The target is the Mic1 domain of human Regulator of MON1-CCZ1 complex.

Target sequence: KKEMPHKFVIAVLMEYIRSLNQFQIAVQHYLHELVIKTLVQHNLFYMLHQFLQYHVLSDSKPLACLLLSLESFYPPAHQLSLDMLKRLSTANDEIVEVLLSKHQVLAALRFIRGIGGHDNISARKFLDAAKQTEDNMLFYTIFRFFEQRNQRLRGSPNFTPGEHCEE

Starting nanobody, numbered sequentially along the chain: QVQLQESGGGLVQPGGSLRLSCAASGFTIISYVMSWVRQAPGEGREWVSYILVLSGETYYADSVKGRFTIARDNVKNTLYLLMDSLKSDDTAVYYCARTLFFLLGGIPLSDIDVWGQGTQVTVSS

Backbone model:
């Protein structure tokens, strides 16, 4: 029923999800989305935040994408989405794309340095994002970082000038 | 100001192809789920396809699966719908849309928060 109390619907859905997890049955995305949609429709963002913070809903890239789209209604959803992507360990490229799309170029650089992947990252993506900020000092900083990387890599058998060098 | 502007529609013969474009302004599409919805003459609006822009994962209605391809260009902030093997039943106004929620079998139209103006696609001999 549309008239069914939303808190009862949420409770039933969460009991179903808990049961599936207990028996190691994969929880399909539509169940996670139905819970989140119900919470958002009734402005229960505190409860949504608690469910995500305590990992009641299983992490996935589709769920992280859904959370990212909620940022306009609930700004903390941005960080909740990034935190979920970080826990997945297979979503590092997505994290970089989100940070660059929000013009957080230095945060993206710090992230890839922290995971040790900066030698394999396209300088062009970072330089393009830095250019979009119209901050010449940021652009120069990013340019110098990748210039130094390319100097370290020139003797590497895998070095490809166009792929690693930029500008 | 958030806007979506479609283009690329037109008249085409059965079996032909078209590429629709949707330019987004006022937001970046990479943060969202983007979709195509169509409305045939005298019919309600029907979901066609959506893409999780960040991950690139795509979903299609059964009526278009195998014939249509949704794509995006994050640098141009543009969504595409590549339509092949067009049939007369594909005649419709095609809308680009930004969606908040999605189900694997489709998108409830009430979950769409931004609509484009639409572009007409006509398939006739």

Every structure and binding outcome here comes from prediction, and none has been measured.

## Variant 1: positions 55 and 108

Threonine in place of the binder's Ser55 (CDR2), with leucine in place of Pro108 (CDR3), is predicted to improve binding. Ser55 only grazes target Glu94, whereas Thr55 rests against target Lys61, whose long hydrocarbon stem may suit the added methyl group. Leu108 brushes target Lys37, where proline has no lasting contact. Binder Leu54 and Phe102 also gain contacts. This comparison cannot divide the credit, and both substitutions enter the parent, the best design so far.

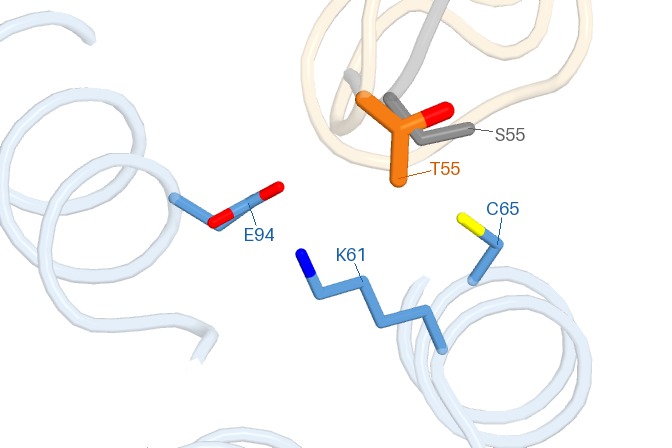
Threonine in place of Ser55, with the old side chain gray, the new one orange, and target Lys61, Cys65 and Glu94 blue. In every panel, a dashed line is a polar contact in that particular model; only those that persist from model to model count as bonds in the text.

## Variant 2: position 30

Lysine in place of Ile30, in CDR1, is computed to be probably unfavorable. Isoleucine lies against target Glu97, Val98 and Ser101, while lysine keeps only Glu97, adding a salt bridge to it. Neighboring binder Ser31 loses its hydrogen bonds to target Ser69 and Glu71. The charge pair may not repay the cost of partly dehydrating a flexible lysine. The parent keeps Ile30.

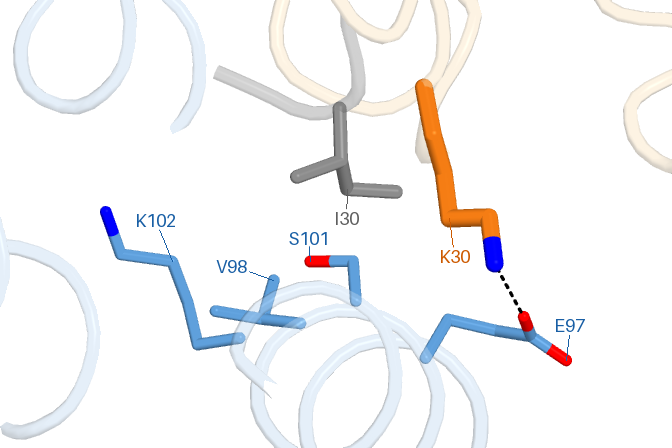
Lysine in place of Ile30, beside target Glu97, Val98, Ser101 and Lys102.

## Variant 3: positions 32 and 101

With threonine in place of Tyr32 (CDR1) and tryptophan in place of Phe101 (CDR3), the design comes out behind in the prediction. Thr32 gives up the tyrosine's contact with target Ser69. Trp101 retains target Glu33, Lys37 and Leu66 and extends to Val40 and Leu70, but binder Ser31 loses hydrogen bonds. The larger ring may shift how the nanobody sits, although either substitution could be responsible. Neither is kept.

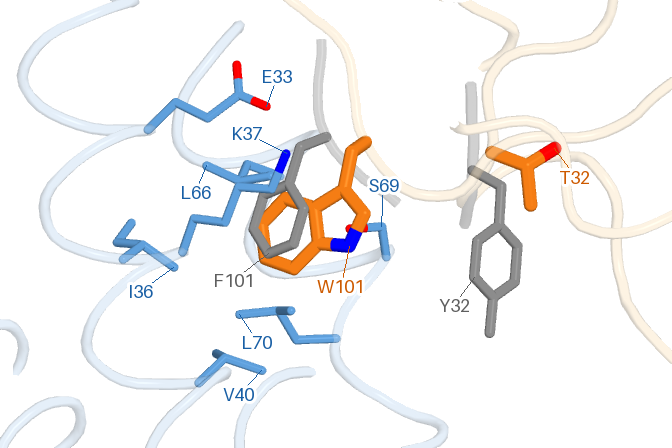
Tryptophan in place of Phe101 and threonine in place of Tyr32, with target residues including Glu33, Lys37, Leu66 and Ser69.

## Variant 4: position 55

Serine in place of Thr55 is predicted to impair binding. The CDR2 contact with target Lys61 disappears, and binder Ile30 comes away from target Glu97 and Ser101. Because Leu108 is still present, this reversal isolates the value of threonine. Both side chains carry a hydroxyl, so the methyl group likely matters, through packing or by steadying the loop. Thr55 stays.

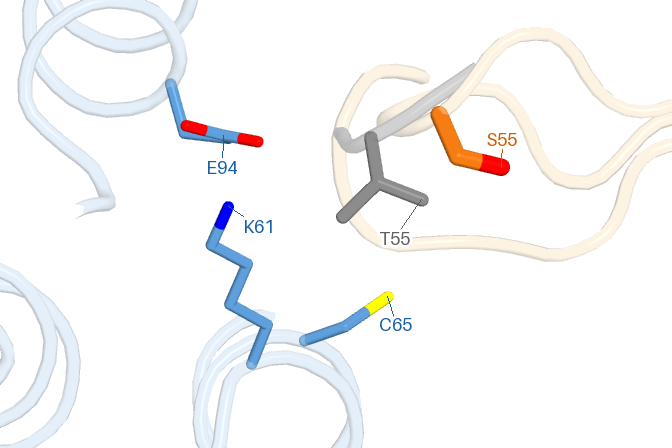
Serine in place of Thr55, near target Lys61, Cys65 and Glu94.

## Variant 5: position 52

Tyrosine in place of Leu52, in CDR2, is predicted to be harmless but no better. Either side chain sits against target Cys65, suggesting room for an aromatic ring. The binder's CDR3 trades contacts, gaining some with target Tyr30, Glu33 and Leu34 while losing others with His29 and Ser69. The parent is unchanged.

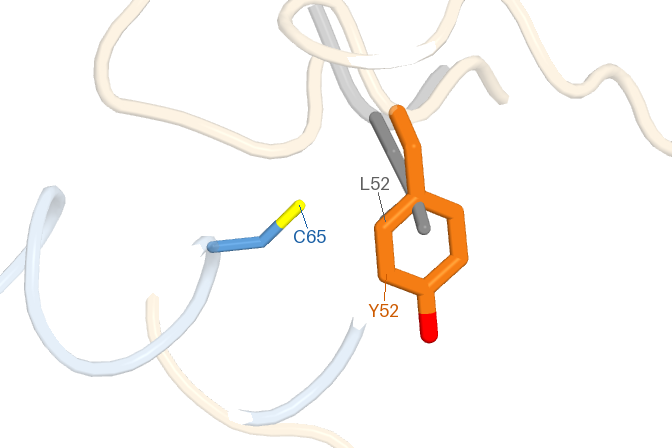
Tyrosine in place of Leu52, next to target Cys65.

## Variant 6: positions 55 and 103

Pairing serine in place of Thr55 with phenylalanine in place of Leu103 is computed to be unfavorable. In CDR3, Phe103 preserves the leucine's contacts with target Tyr30 and Glu33, adds Leu34, and hydrogen-bonds to Glu33 through its own backbone. Ser55 again loses the packing against target Lys61. Since serine alone is already a setback, phenylalanine cannot be blamed on this evidence. Both are dropped.

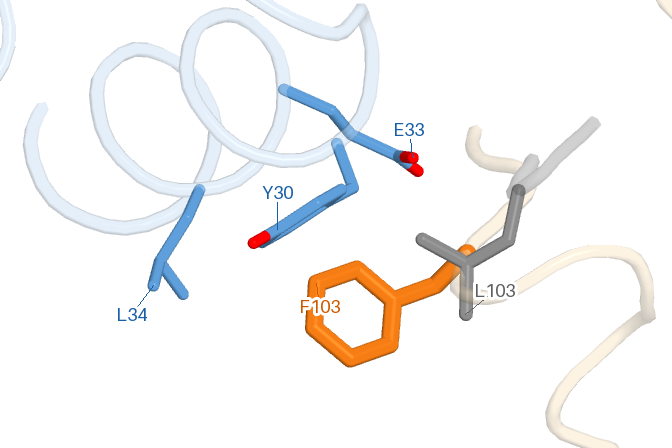
Phenylalanine in place of Leu103, with target Tyr30, Glu33 and Leu34.

## Variant 7: positions 54 and 108

Tyrosine in place of Leu54 (CDR2) and glutamine in place of Leu108 (CDR3) are together predicted to be very harmful. Leu54 nestles among target Cys65, Leu68, Leu85 and Glu94, while Leu108 only skims Lys37. The variant cannot be placed reliably, so its contacts are unknown. A rigid, hydroxyl-tipped ring may fit poorly in the largely nonpolar site around Leu54, but the substitutions are not separated. Both leucines remain.

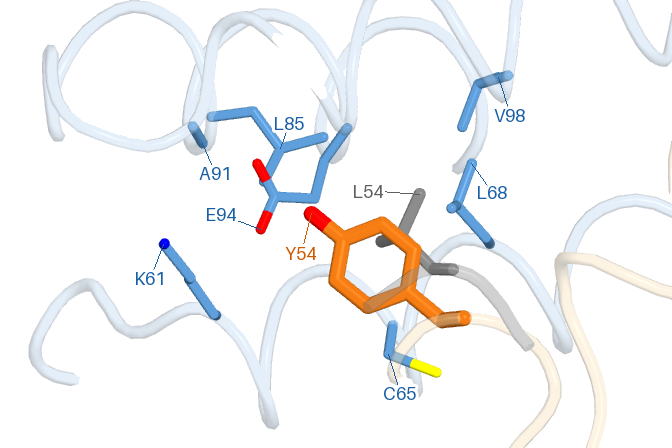
Tyrosine in place of Leu54, with target residues including Cys65, Leu68, Leu85 and Glu94.

## Variant 8: position 104

Threonine in place of Leu104 comes out level with the parent in the prediction. This CDR3 leucine leans on target His29, whereas threonine finds no consistent partner. Elsewhere, gains and losses are mixed, with binder Leu54 exchanging target Leu68 for Val98. The contact from position 104 appears dispensable, though the substitution is not adopted.

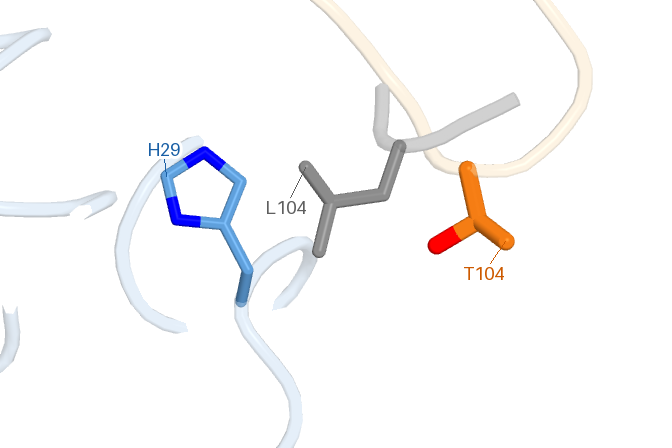
Threonine in place of Leu104, near target His29.

## Variant 9: position 100

Methionine in place of Leu100, in CDR3, probably comes out behind in the prediction. It keeps the backbone hydrogen bond to target Ser69 and the contact with Phe73, and adds packing against Ser69 and Leu70. Further along the loop, however, binder Phe101 parts from target Glu33, and Phe102 from target His29. The longer, more flexible chain may unsettle its neighbors, though the contacts give no firm explanation. Leu100 is retained.

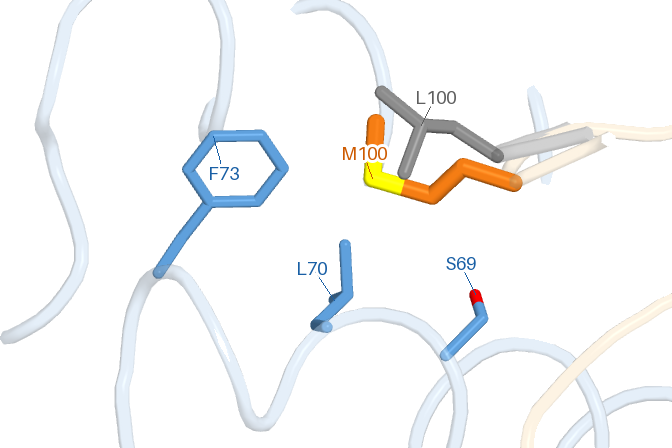
Methionine in place of Leu100, beside target Ser69, Leu70 and Phe73.

## Variant 10: position 52

Serine in place of Leu52 is predicted to be harmful. The small polar side chain no longer holds target Cys65, although binder Val53 picks up that contact, and binder Leu54 loses target Leu85. As tyrosine is tolerated here and serine is not, this CDR2 position seems to need nonpolar bulk more than one exact shape. The parent keeps leucine.

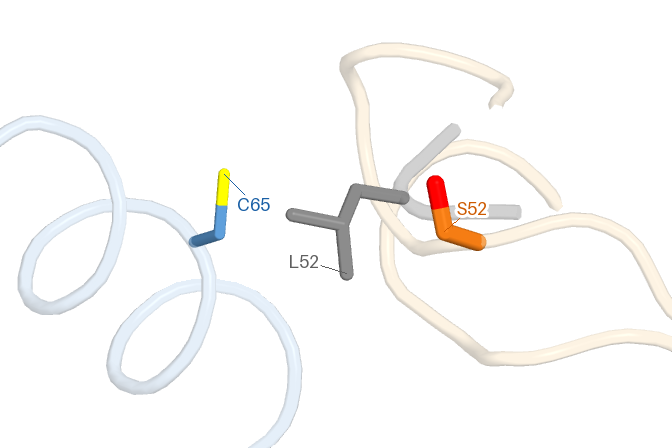
Serine in place of Leu52, with target Cys65.

## Variant 11: position 32

Lysine in place of Tyr32, in CDR1, is computed to be slightly favorable. Tyrosine rests on target Ser69, while lysine makes only glancing contact with Leu68 and Ser69. Binder Leu52 gains target Pro62 and binder Leu54 gains target Val98, as Ile30 and Ser31 in CDR1 lose contacts. No salt bridge appears, so the small benefit may reflect a shift toward CDR2 packing. Lys32 joins the parent.

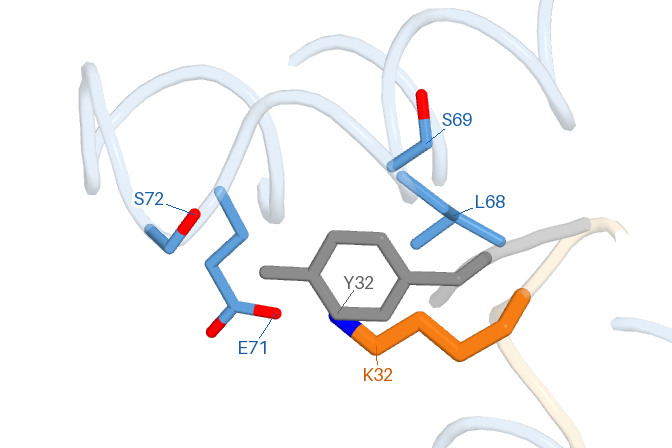
Lysine in place of Tyr32, near target Leu68, Ser69, Glu71 and Ser72.

## Variant 12: positions 30 and 104

Leucine in place of Ile30 (CDR1), together with proline in place of Leu104 (CDR3), comes out slightly ahead in the prediction. Leu30 meets target Glu97 just as isoleucine does, and Pro104 gives up target His29. These contacts do not explain the gain. Proline might stiffen the loop usefully, but neither substitution is tested alone. Both are carried forward.

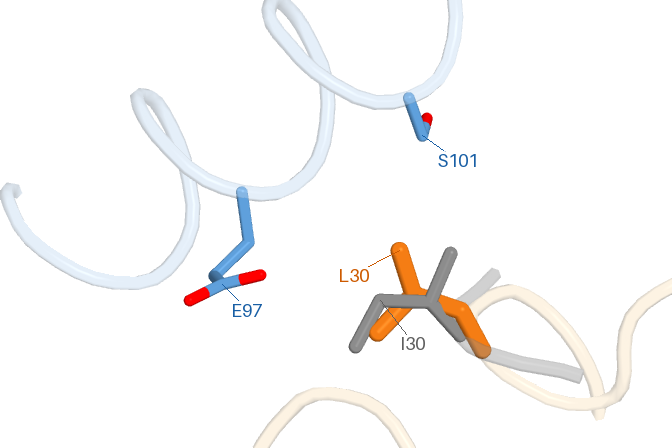
Leucine in place of Ile30, beside target Glu97 and Ser101.

## Variant 13: position 101

Aspartate in place of Phe101 is predicted to impair binding severely. In the parent, this CDR3 ring lies against target Glu33, Lys37 and Leu66. With aspartate, no dependable arrangement of the complex emerges. Although Lys37 might look like a partner for an acid, the substitution removes a broad nonpolar surface and would put negative charge near Glu33, either of which could explain the result. Phe101 stays.

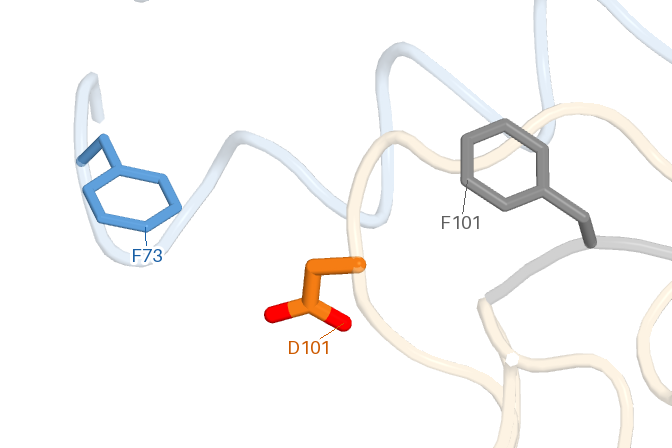
Aspartate in place of Phe101, with the old binder overlaid on the new pose and target Phe73 drawn.

## Variant 14: positions 54 and 111

The combination of arginine in place of Leu54 (CDR2) and leucine in place of Asp111 (CDR3) is computed to be strongly unfavorable. Leu54 contacts target Glu94 and Val98, and Asp111 forms a salt bridge with target Lys37. The variant's placement is too uncertain to read contacts from. Crowding a charged group into the leucine's site, removing the salt bridge, or both could be responsible. Neither substitution is kept.

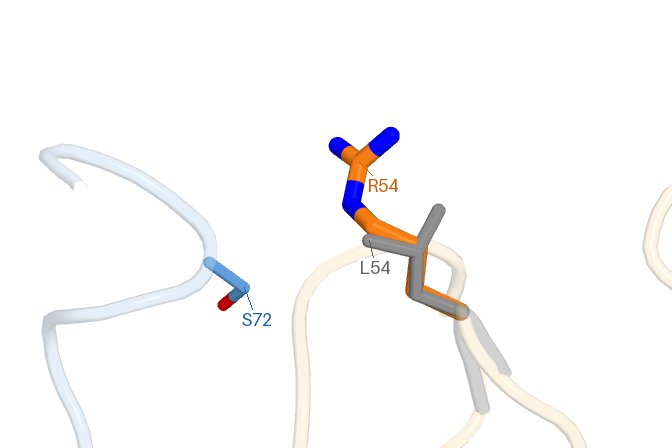
Arginine in place of Leu54, with the old binder superimposed on the new pose and target Ser72 drawn.

## Variant 15: position 55

Serine in place of Thr55, now in a parent carrying Leu30, Lys32 and Pro104, comes out behind in the prediction. Threonine sits against target Lys61 and Glu94, while serine only brushes these and Cys65. The result matches variant 4, strengthening the inference that the methyl group fills useful space. Threonine is retained.

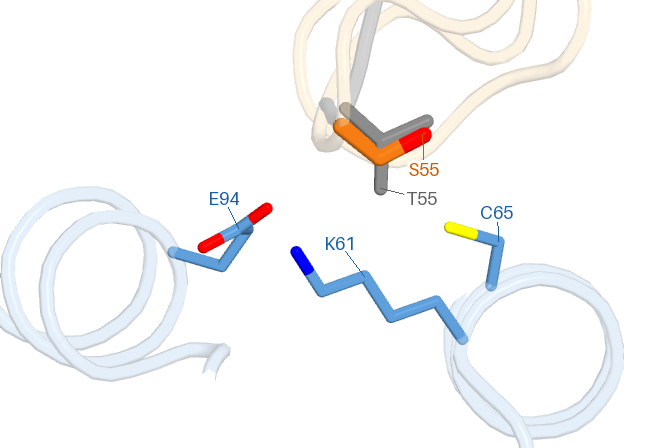
Serine in place of Thr55, with target Lys61, Cys65 and Glu94.

## Variant 16: positions 31 and 57

Isoleucine in place of Ser31 (CDR1) and phenylalanine in place of Glu57 (CDR2) are predicted to leave binding about the same. Both original residues make only marginal contact in this parent. Ile31 now settles against target Leu68 and Phe57 against target Lys61, while binder Phe102 loses target Leu66. The added hydrophobic surface brings no evident net gain, and the parent stands.

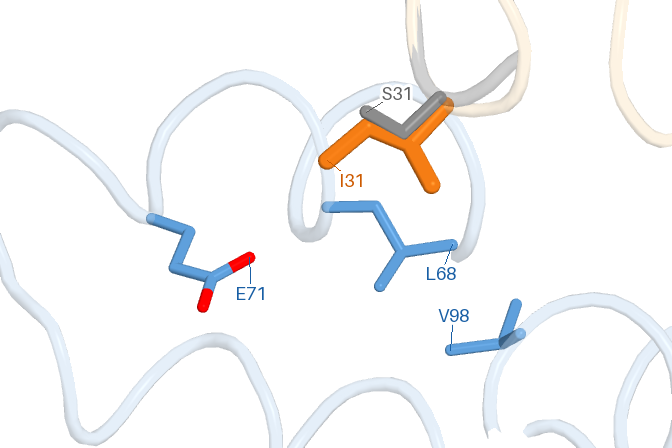
Isoleucine in place of Ser31, near target Leu68, Glu71 and Val98.

## Variant 17: positions 52 and 100

Methionine in place of both Leu52 (CDR2) and Leu100 (CDR3) is predicted to be harmful. Met52 keeps target Pro62 and Cys65, and Met100 adds target Leu70 to Phe73. Meanwhile, binder Phe102 loses target Pro62 and Leu66, and binder Leu103 loses target Tyr30. The loosening of CDR3 resembles variant 9 and suggests Met100 as a cause, without clearing Met52. Both leucines stay.

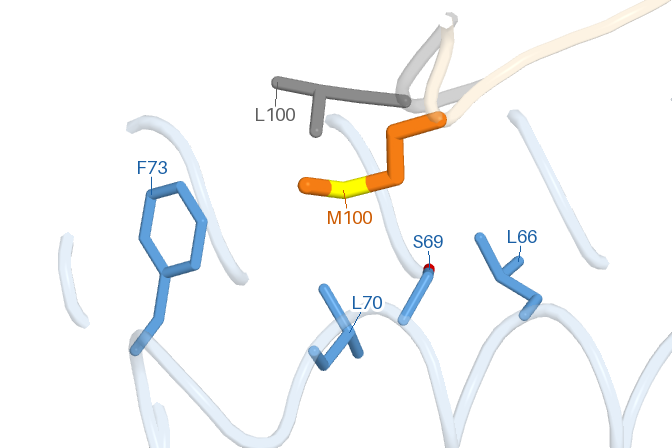
Methionine in place of Leu100, with target Leu66, Ser69, Leu70 and Phe73.

## Variant 18: position 107

Valine in place of Ile107, in CDR3, is predicted to be helpful. Neither residue is in sustained contact with the target, and the only gain is binder Ser31 returning to target Leu68. The contacts explain little, though the smaller side chain might let the loop settle better against the nanobody. Val107 is kept.

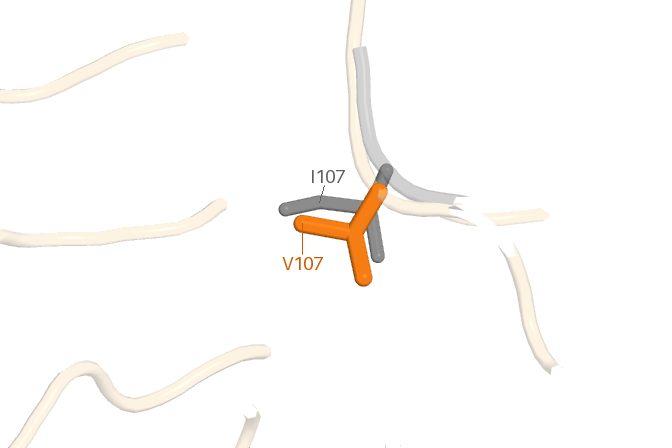
Valine in place of Ile107, with no target residue near enough to draw.

## Final design and target preferences

Variant 18 is the best overall and comes out far ahead of the start in the prediction, with moderate confidence in its modelled interface. It carries Leu30, Lys32, Thr55, Pro104, Val107 and Leu108.

Final sequence: QVQLQESGGGLVQPGGSLRLSCAASGFTILSKVMSWVRQAPGEGREWVSYILVLTGETYYADSVKGRFTIARDNVKNTLYLLMDSLKSDDTAVYYCARTLFFLPGGVLLSDIDVWGQGTQVTVSS

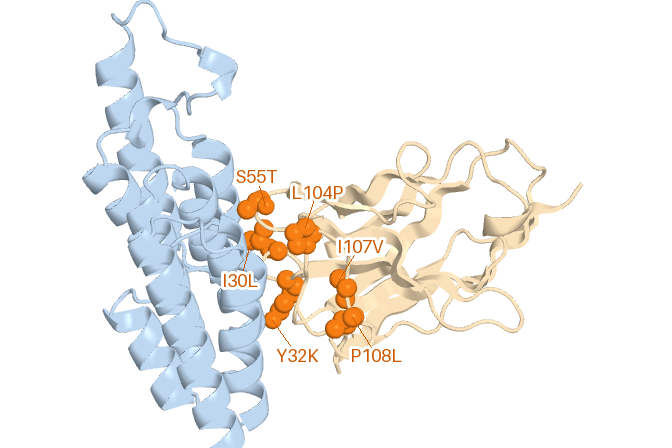
The whole final complex, with the target pale blue, the binder pale orange, and side chains that differ from the start as orange spheres.

The predictions favor a binder that lays mostly nonpolar side chains across the target's helices. In CDR3, Phe101 covers target Glu33, Lys37 and Leu66, and leucine is probably preferable to methionine at position 100, against target Phe73. Binder Phe102, never varied, meets target His29, Pro62 and Leu66 and hydrogen-bonds to Glu33 through its backbone. Binder Leu103 rests on target Tyr30, and binder Asp111 pairs with target Lys37.

In CDR2, the predictions favor bulk at position 52 against target Pro62 and Cys65, leucine at 54 against Cys65, Glu94 and Val98, and threonine over serine at 55 against Lys61. In CDR1, Ser31 meets target Leu68, and position 30 probably prefers an aliphatic residue to lysine, even beside target Glu97. Binder positions 32, 104 and 107 accept changes without firm target contact.

The clearest things to avoid are aspartate at 101 and serine at 52 or 55. Tyrosine or arginine at 54, tryptophan at 101 and loss of Asp111 are also suspect, though each appears only alongside another substitution. Extra contacts at one residue do not reliably improve predicted binding, so each substitution is best judged across the whole interface.